# Mutating a nanobody against a PqqD family protein

The target, a PqqD family protein from Arthrobacter silviterrae: MMANVNEANQVWTINSDIAHIEQDSLNRVAILNLKINQPVILSRTAAELWHLIISGSTRHELVKFIFEKYEISSNEANIHVKKFIDSLIMAKIILSRSTSNQGIPANHG

The starting nanobody (both chains are numbered sequentially): QVQLVETGGGLVQPGGSLRLSCTASGFSIKDKGATWYRQAPGKQRELVAVISARTGSTNYTDSVRGRFTISRDNTKNMVYLQMNSLKPEDTAVYYCNVGGTDSWGQGTQVTVSS

Structure prediction before any mutation:
């Protein structure tokens, strides 16, 4: 339960080792890794989630977007978001960080 | 109290323009990203426009590119969506979100009818 609360507040940053990101629209993103000559292609909902990530959205905000978009259970939405995030971390595209410590103390407890 | 309130919707003829506003209270939008999204009756909710948290760069869904412009005014703590050349398919309830706030507004209705 407490781990789930901490996960709900998770945010991510782009790994600085990524060479190039083409973001022509909210519906398609191409990510080129400097060490692998095959792009990662995000389309449709995956591209939308990507843009939410770079807007600073928390995991909870991503889950709510999926929940409202597809009219599925909150548990199912959590599973889909977790799988998506884990895949980007495994591909070393994004890094996890806390929203309350974005380099500035929260100041409000 | 953390709040987002959308305003500026209404009835407009095809080809017309509207400017939506999203007023943030209880937190500063500075250094945060923002999104506008919409939902028409019977349709899935979709992202329309985004401002990146890091760079402030903007992006749009293909159907609105060149017609809509997302912007913000940190001094007034507001996010905007300028909508030009409106089409009937833009009819929807429009919502804003500021990333990392877990705060959502009630939305504002935009109706484009001939």
């Amino acid at each position: 339960m407490m781990a789930n609360v901490n996960e709900a507040n998770q945010v991510w940053t782009i790994n600085s080792d990524i060479a190039h990101i083409e973001q022509d629209s909210l519906n398609r993103v191409a990510i080129l890794n400097l060490k692998i000559n095959q792009p990662v292609i995000l389309s449709r909902t995956a591209a939308e989630l990507w843009h939410l990530i770079i807007s600073g959205s928390t995991r909870h905000e991503l889950v709510k977007f999926i929940f409202e978009k597809y009219e599925i259970s909150s548990n199912e939405a959590n599973i889909h978001v977790k799988k998506f995030i884990d895949s980007l971390i495994m591909a070393k595209i994004i890094l996890s960080r806390s929203t309350s410590n974005q380099g500035i103390p929260a100041n409000h407890g | 109290q953390v709040q987002l309130v959308e305003t500026g919707g209404g009835l407009v003829q095809p080809g017309g323009s509207l400017r939506l506003s999203c007023t943030a209270s209880g937190f500063s939008i500075k250094d945060k990203g923002a999104t506008w999204y919409r939902q028409a009756p019977g349709k899935q909710r979709e992202l329309v426009a985004v401002i990146s948290a890091r760079t402030g760069s903007t992006n749009y869904t293909d159907s609105v590119r060149g017609r809509f412009t997302i912007s913000r005014d940190n001094t007034k703590n507001m996010v905007y969506l300028q909508m030009n050349s409106l089409k009937p398919e833009d009819t929807a309830v429009y919502y804003c979100n500021v990333g990392g706030t877990d705060s959502w507004g009630q939305g504002t209705q935009v109706t484009v009818s001939s």

Every structure and binding outcome here came from computation, and nothing was measured.

## I51F/G99R

This mutant was predicted to be highly damaging relative to the starting design, the initial template. The binder's I51, in CDR2, had only grazed the target's S55, while G99, in CDR3, lay near the target's S55, G56, S57 and E61. No reliable complex emerged. Either larger side chain could have caused crowding, and neither was kept.

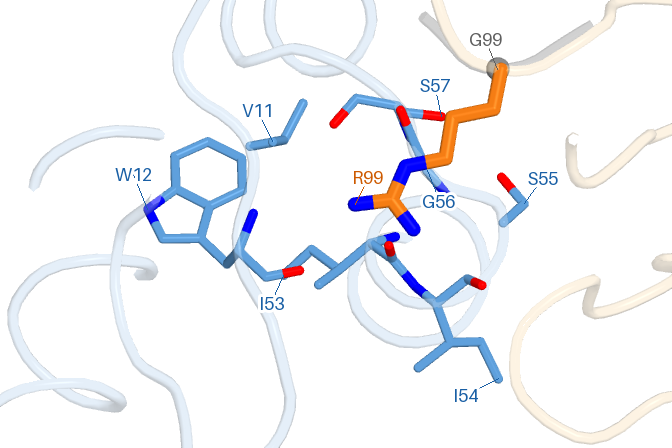
G99R overlaid on the template's pose near the target's I54, S55 and G56, with the old side chain gray, the new one orange and target residues blue. Here and below, any dashes link polar atoms that lie close in one sampled model; the text follows the consensus of the predictions, so the two can differ.

## T35Y/T101R

Together, T35Y and T101R were expected to hurt badly. The binder's T35, in CDR1, had brushed the target's L52 and S55, and its T101, in CDR3, had made a backbone hydrogen bond to the target's E61. Arginine might seem a natural partner for that glutamate, but the mutant found no dependable binding position. Either mutation could have been responsible.

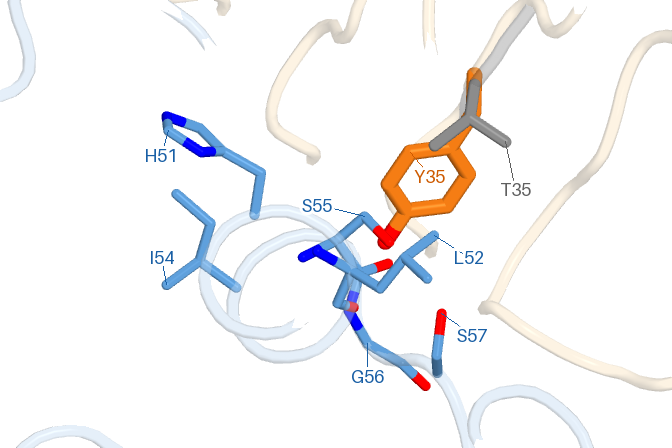
T35Y on the template's pose, beside the target's L52, S55 and G56.

## S52K

On its own, S52K was predicted to be severely damaging. In the template, this CDR2 serine hydrogen-bonded to the backbone of the target's I54. With lysine, the nanobody could not be placed reliably, perhaps because a long side chain did not fit where a short hydroxyl had reached the target's main chain.

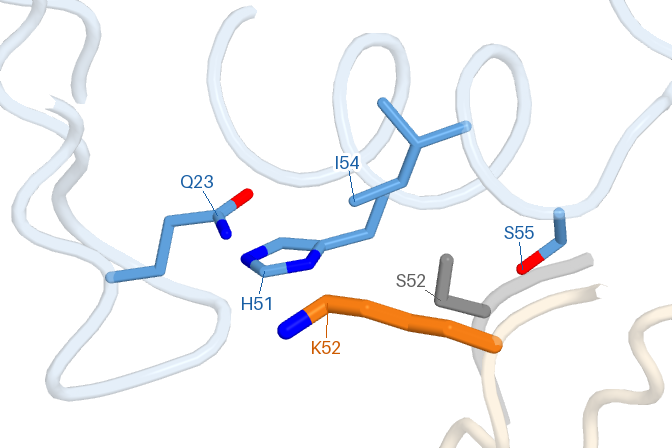
S52K with the target's Q23, H51, I54 and S55.

## G33N

The prediction for G33N was also strongly damaging. The binder's G33, in CDR1, had formed a backbone-to-backbone hydrogen bond with the target's S55, at the end of a helix. The mutant's placement was uncertain. Glycine lets two main chains approach closely, and adding a side chain plausibly obstructed that approach.

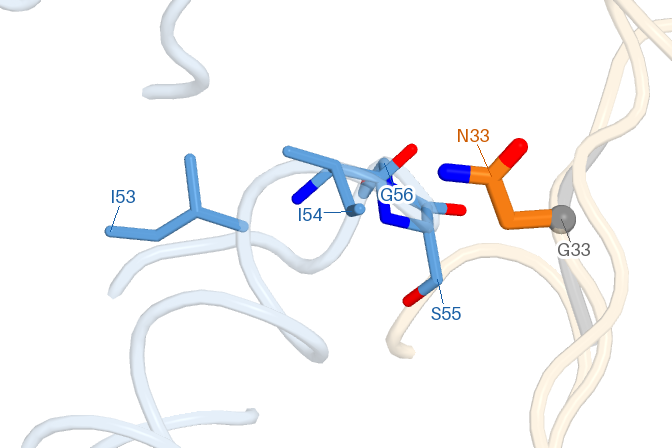
G33N superimposed on the template's pose near the target's I54, S55 and G56.

## N97T

N97T was predicted to be tolerated, performing about as well as the template. In CDR3, the binder's N97 had hydrogen-bonded to the target's E61, whereas threonine made no consistent target contact. Elsewhere, the binder's R65 gained packing against the target's D24. The lost bond was apparently dispensable, but with no overall gain the template stayed unchanged.

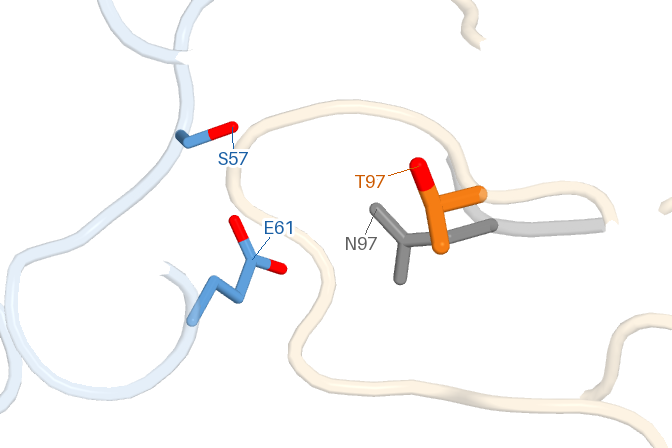
N97T next to the target's S57 and E61.

## A53G/G99A

A large loss of binding was predicted for A53G/G99A. The binder's A53, in CDR2, had rested against the target's S55 and shared a backbone hydrogen bond with the target's I54. No convincing complex formed. Removing that methyl group may have loosened CDR2, or adding one at position 99 may have crowded CDR3 against the target.

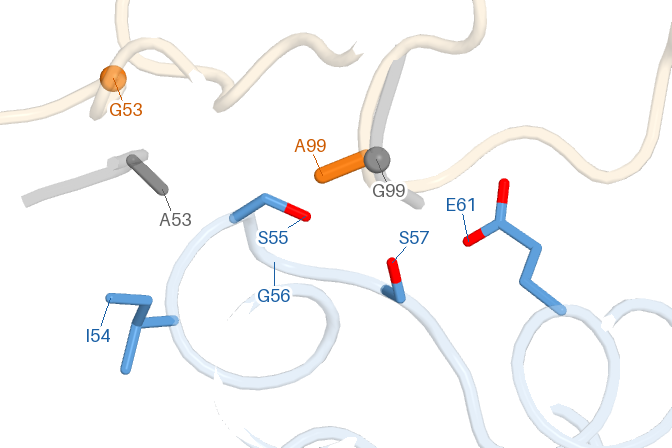
G99A and A53G on the template's pose, with the target's I54, S55, G56 and E61.

## V50T

V50T was expected to hurt greatly. The binder's V50, in CDR2, had nestled against the target's L26 and H51. Threonine has nearly the same shape but swaps a methyl for a hydroxyl, and the mutant lacked a well-defined binding mode. This suggested that the spot needed a nonpolar group as well as the right size.

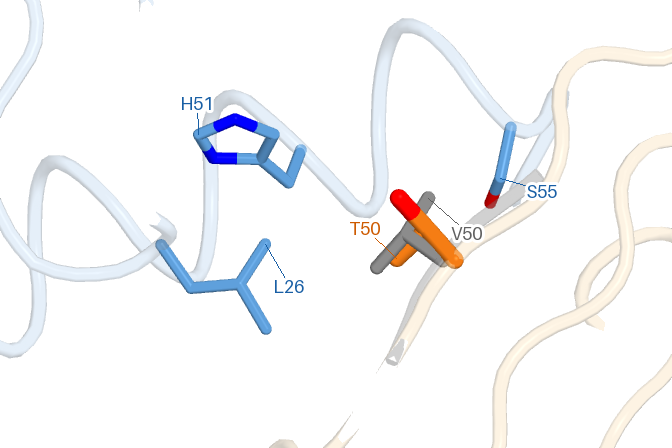
V50T overlaid on the template's pose beside the target's L26, H51 and S55.

## T35Q/S103R

This pair was predicted to be very damaging. Both binder positions had made only glancing contact, T35 with the target's L52 and S55, and S103, in CDR3, with the target's E61. The longer polar side chains yielded no trustworthy complex. Those faint contacts did not explain the loss or show which mutation caused it.

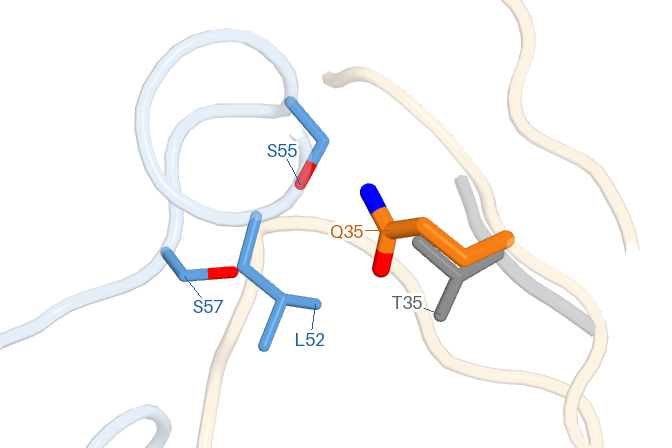
T35Q placed on the template's pose near the target's L52, S55 and S57.

## A53K/V98F

Combining A53K with V98F was expected to hurt substantially. Lysine replaced the compact binder alanine that lay against the target's I54 and S55, and phenylalanine replaced a CDR3 valine that scarcely reached the target's E61. The mutant had no secure placement. Added bulk at either site was a possible cause, though neither mutation was tested alone.

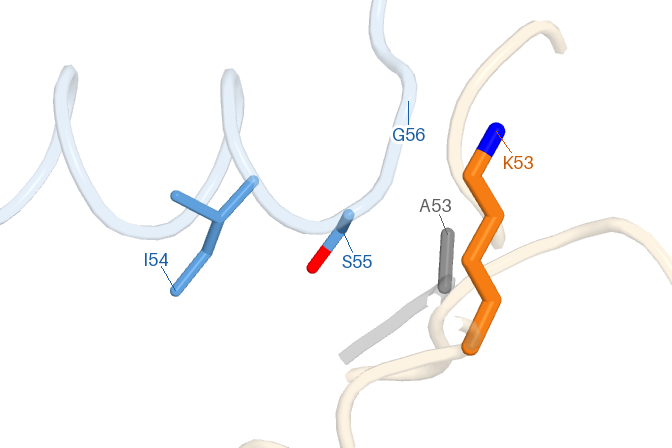
A53K alongside the target's I54, S55 and G56.

## T35F

Even without a second mutation, T35F was predicted to be highly damaging. The binder's threonine had only skimmed the target's L52 and S55, yet an aromatic ring in its place left the complex unresolved. Taken with the tyrosine and glutamine mutants, this suggested little spare room at position 35. A light contact need not mean an empty pocket.

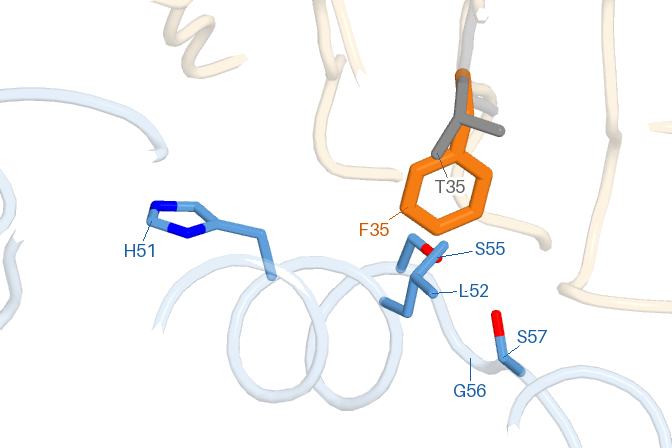
T35F on the template's pose, near the target's H51, L52 and S55.

## G100S

Though a small chemical change, G100S was expected to hurt severely. The backbone of the binder's G100 had hydrogen-bonded to the target's G56 backbone and to its E61. With serine, no credible complex was obtained. CDR3 may have needed glycine's small size or unusual backbone angles to make those bonds.

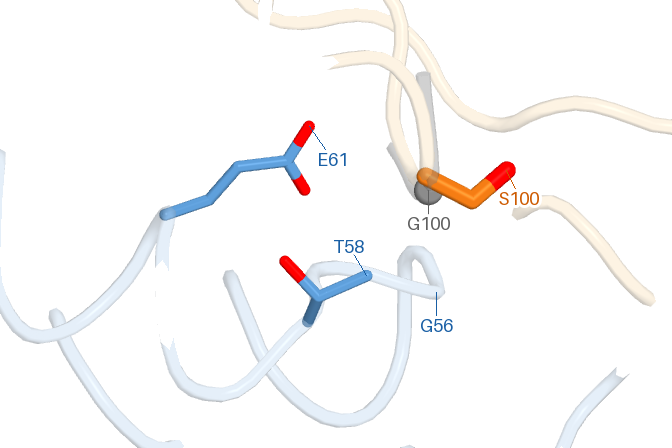
G100S with the target's G56, T58 and E61.

## V50T/D102F

The V50T/D102F mutant was predicted to be strongly damaging. In CDR3, the binder's D102 had hydrogen-bonded to the target's T58 and H60, leaned against H60, and made a backbone hydrogen bond to E61 despite their like charges. The mutant did not dock reliably. Since V50T alone had already done as much, this said little about the phenylalanine.

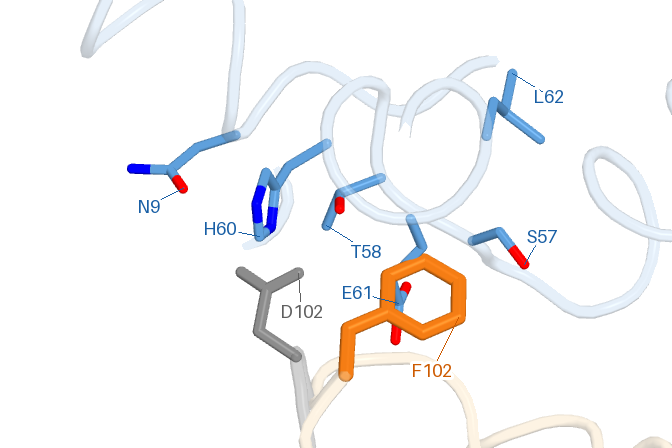
D102F superimposed on the template's pose near the target's T58, H60 and E61.

## G33D

For G33D, the predicted effect was again very damaging. Aspartate replaced the binder glycine whose backbone bonded to the target's S55, and the nanobody's position became uncertain. Because neutral asparagine had fared similarly, the presence of a side chain was a likelier cause than its charge.

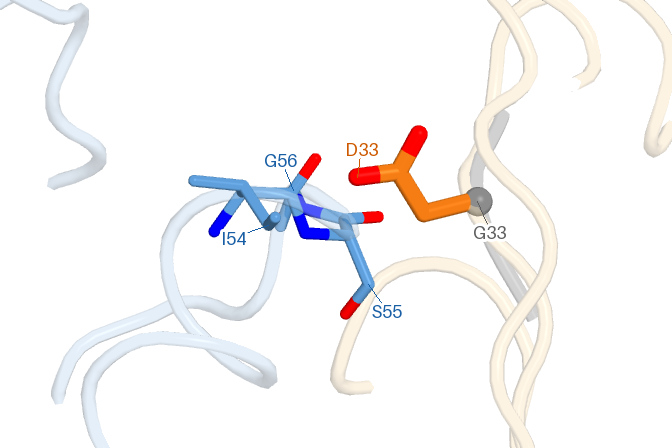
G33D overlaid on the template's pose beside the target's I54, S55 and G56.

## D102L

D102L was expected to hurt considerably. Leucine removed the binder's negative charge near the target's E61, but it could not make aspartate's side-chain hydrogen bonds to the target's T58 and H60. No reliable complex remained, suggesting that those bonds were worth more than relief from the repulsion.

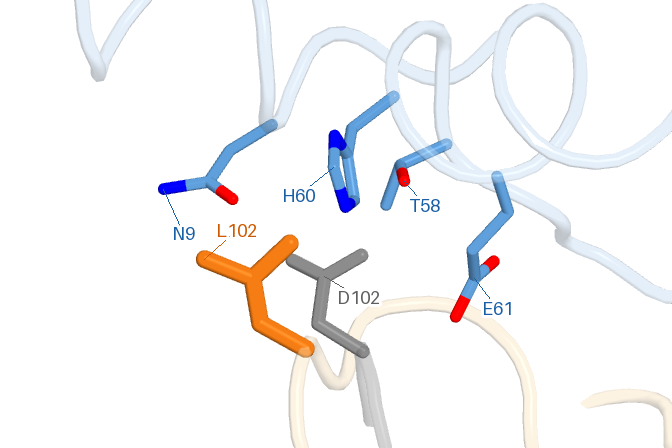
D102L with the target's N9, T58, H60 and E61.

## I51V/S52M

These neighboring CDR2 mutations were predicted to be highly damaging. Valine trimmed a binder residue that hardly met the target's S55, while methionine removed the hydroxyl that bonded to the backbone of the target's I54. The binding mode was left undefined. Crowding at position 52 would fit the S52K result, although I51V could also have contributed.

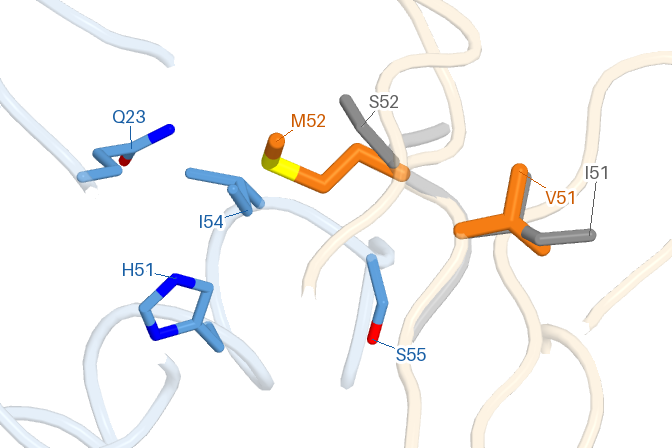
S52M and I51V on the template's pose, near the target's Q23, H51, I54 and S55.

## R54W/D102E

R54W/D102E was predicted to be advantageous. The binder's R54, in CDR2, had sat close to the target's R97, placing two positive charges together. Tryptophan removed that pairing, lay against the target's T13, I14, W50, I53 and I54, and hydrogen-bonded to the backbone of its W12. A broad ring plausibly suited this largely hydrophobic patch. Nearby, the binder's S52 gained packing against the target's I54.

At position 102, glutamate retained the hydrogen bonds to the target's T58, H60 and E61 and added packing against E61, though the like charges remained close. Tryptophan changed the contacts more, but neither mutation was isolated, so the credit could not be divided. Both were carried forward as the new template.

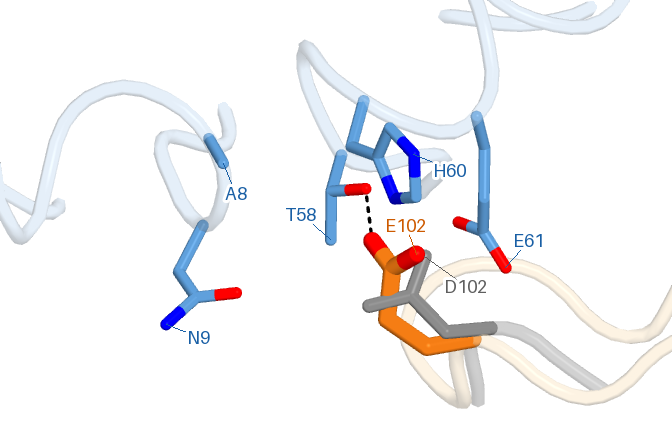
D102E among the target's A8, N9, T58, H60 and E61.

## N97L

Added to the R54W/D102E template, N97L was expected to help. In that template, the binder's N97 only brushed the target's S57 and E61, without its earlier hydrogen bond. Leucine settled against E61, perhaps using the nonpolar stretch of the glutamate side chain. The shorter threonine had made no lasting contact in the starting design, so reach may have mattered more than polarity. N97L was kept.

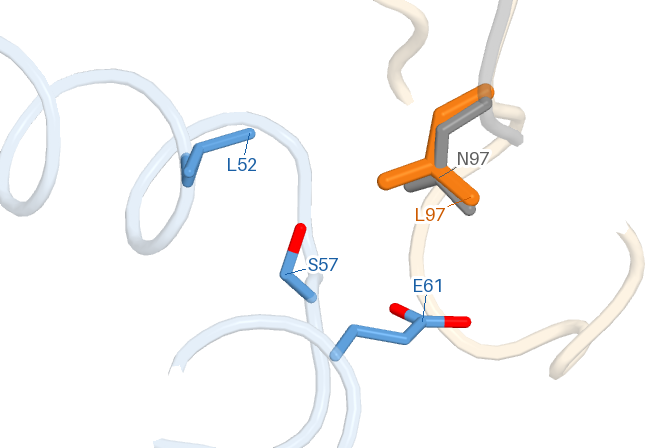
N97L beside the target's L52, S57 and E61.

## R54W/N97L/D102E

The best design overall carried these three mutations and was predicted to be highly advantageous compared with the start, although its modelled interface was only moderately certain. The binder's W54 kept its packing, but the hydrogen bonds from W54 to the target's W12 and from the binder's S52 to the target's I54 were no longer evident.

Final sequence: QVQLVETGGGLVQPGGSLRLSCTASGFSIKDKGATWYRQAPGKQRELVAVISAWTGSTNYTDSVRGRFTISRDNTKNMVYLQMNSLKPEDTAVYYCLVGGTESWGQGTQVTVSS

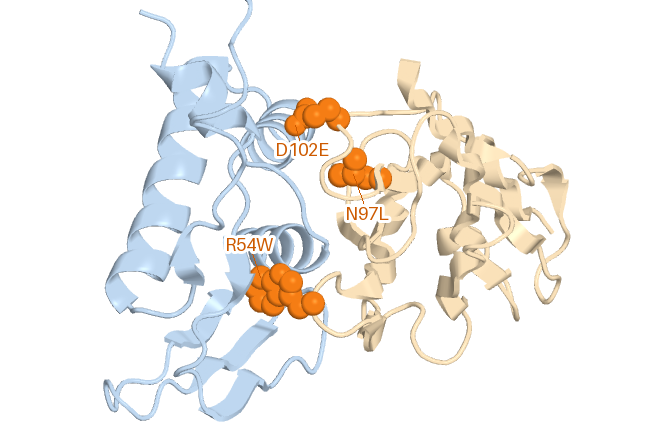
The whole final complex, with the target pale blue, the binder pale orange and the side chains that differ from the start as orange spheres.

## What the predictions favored for this target

The predictions favored a close backbone fit along the target's I54, S55 and G56, made by the binder's G33, A53 and G100. Glycine was preferred at 33 and 100, and small residues at 35 and 52. Keeping A53 and G99 also looked prudent, though they were changed only in pairs.

Nonpolar side chains were favored at binder position 50, against the target's L26 and H51, and at 97, against its E61. The best design also had tryptophan at 54, covering the patch around the target's I14 and W50, and an acidic side chain at 102, bonding to its T58 and H60. The binder's Q44, R45, L47, N59, R65, T101 and W104 supplied further contacts, including a salt bridge from R45 to the target's E68, but their individual importance was not tested.

The predictions argued against adding bulk where the main chains met, polarity at position 50, or a hydrophobic side chain at 102. No mutant that introduced arginine near the target's E61 was favored either, though each carried a second mutation.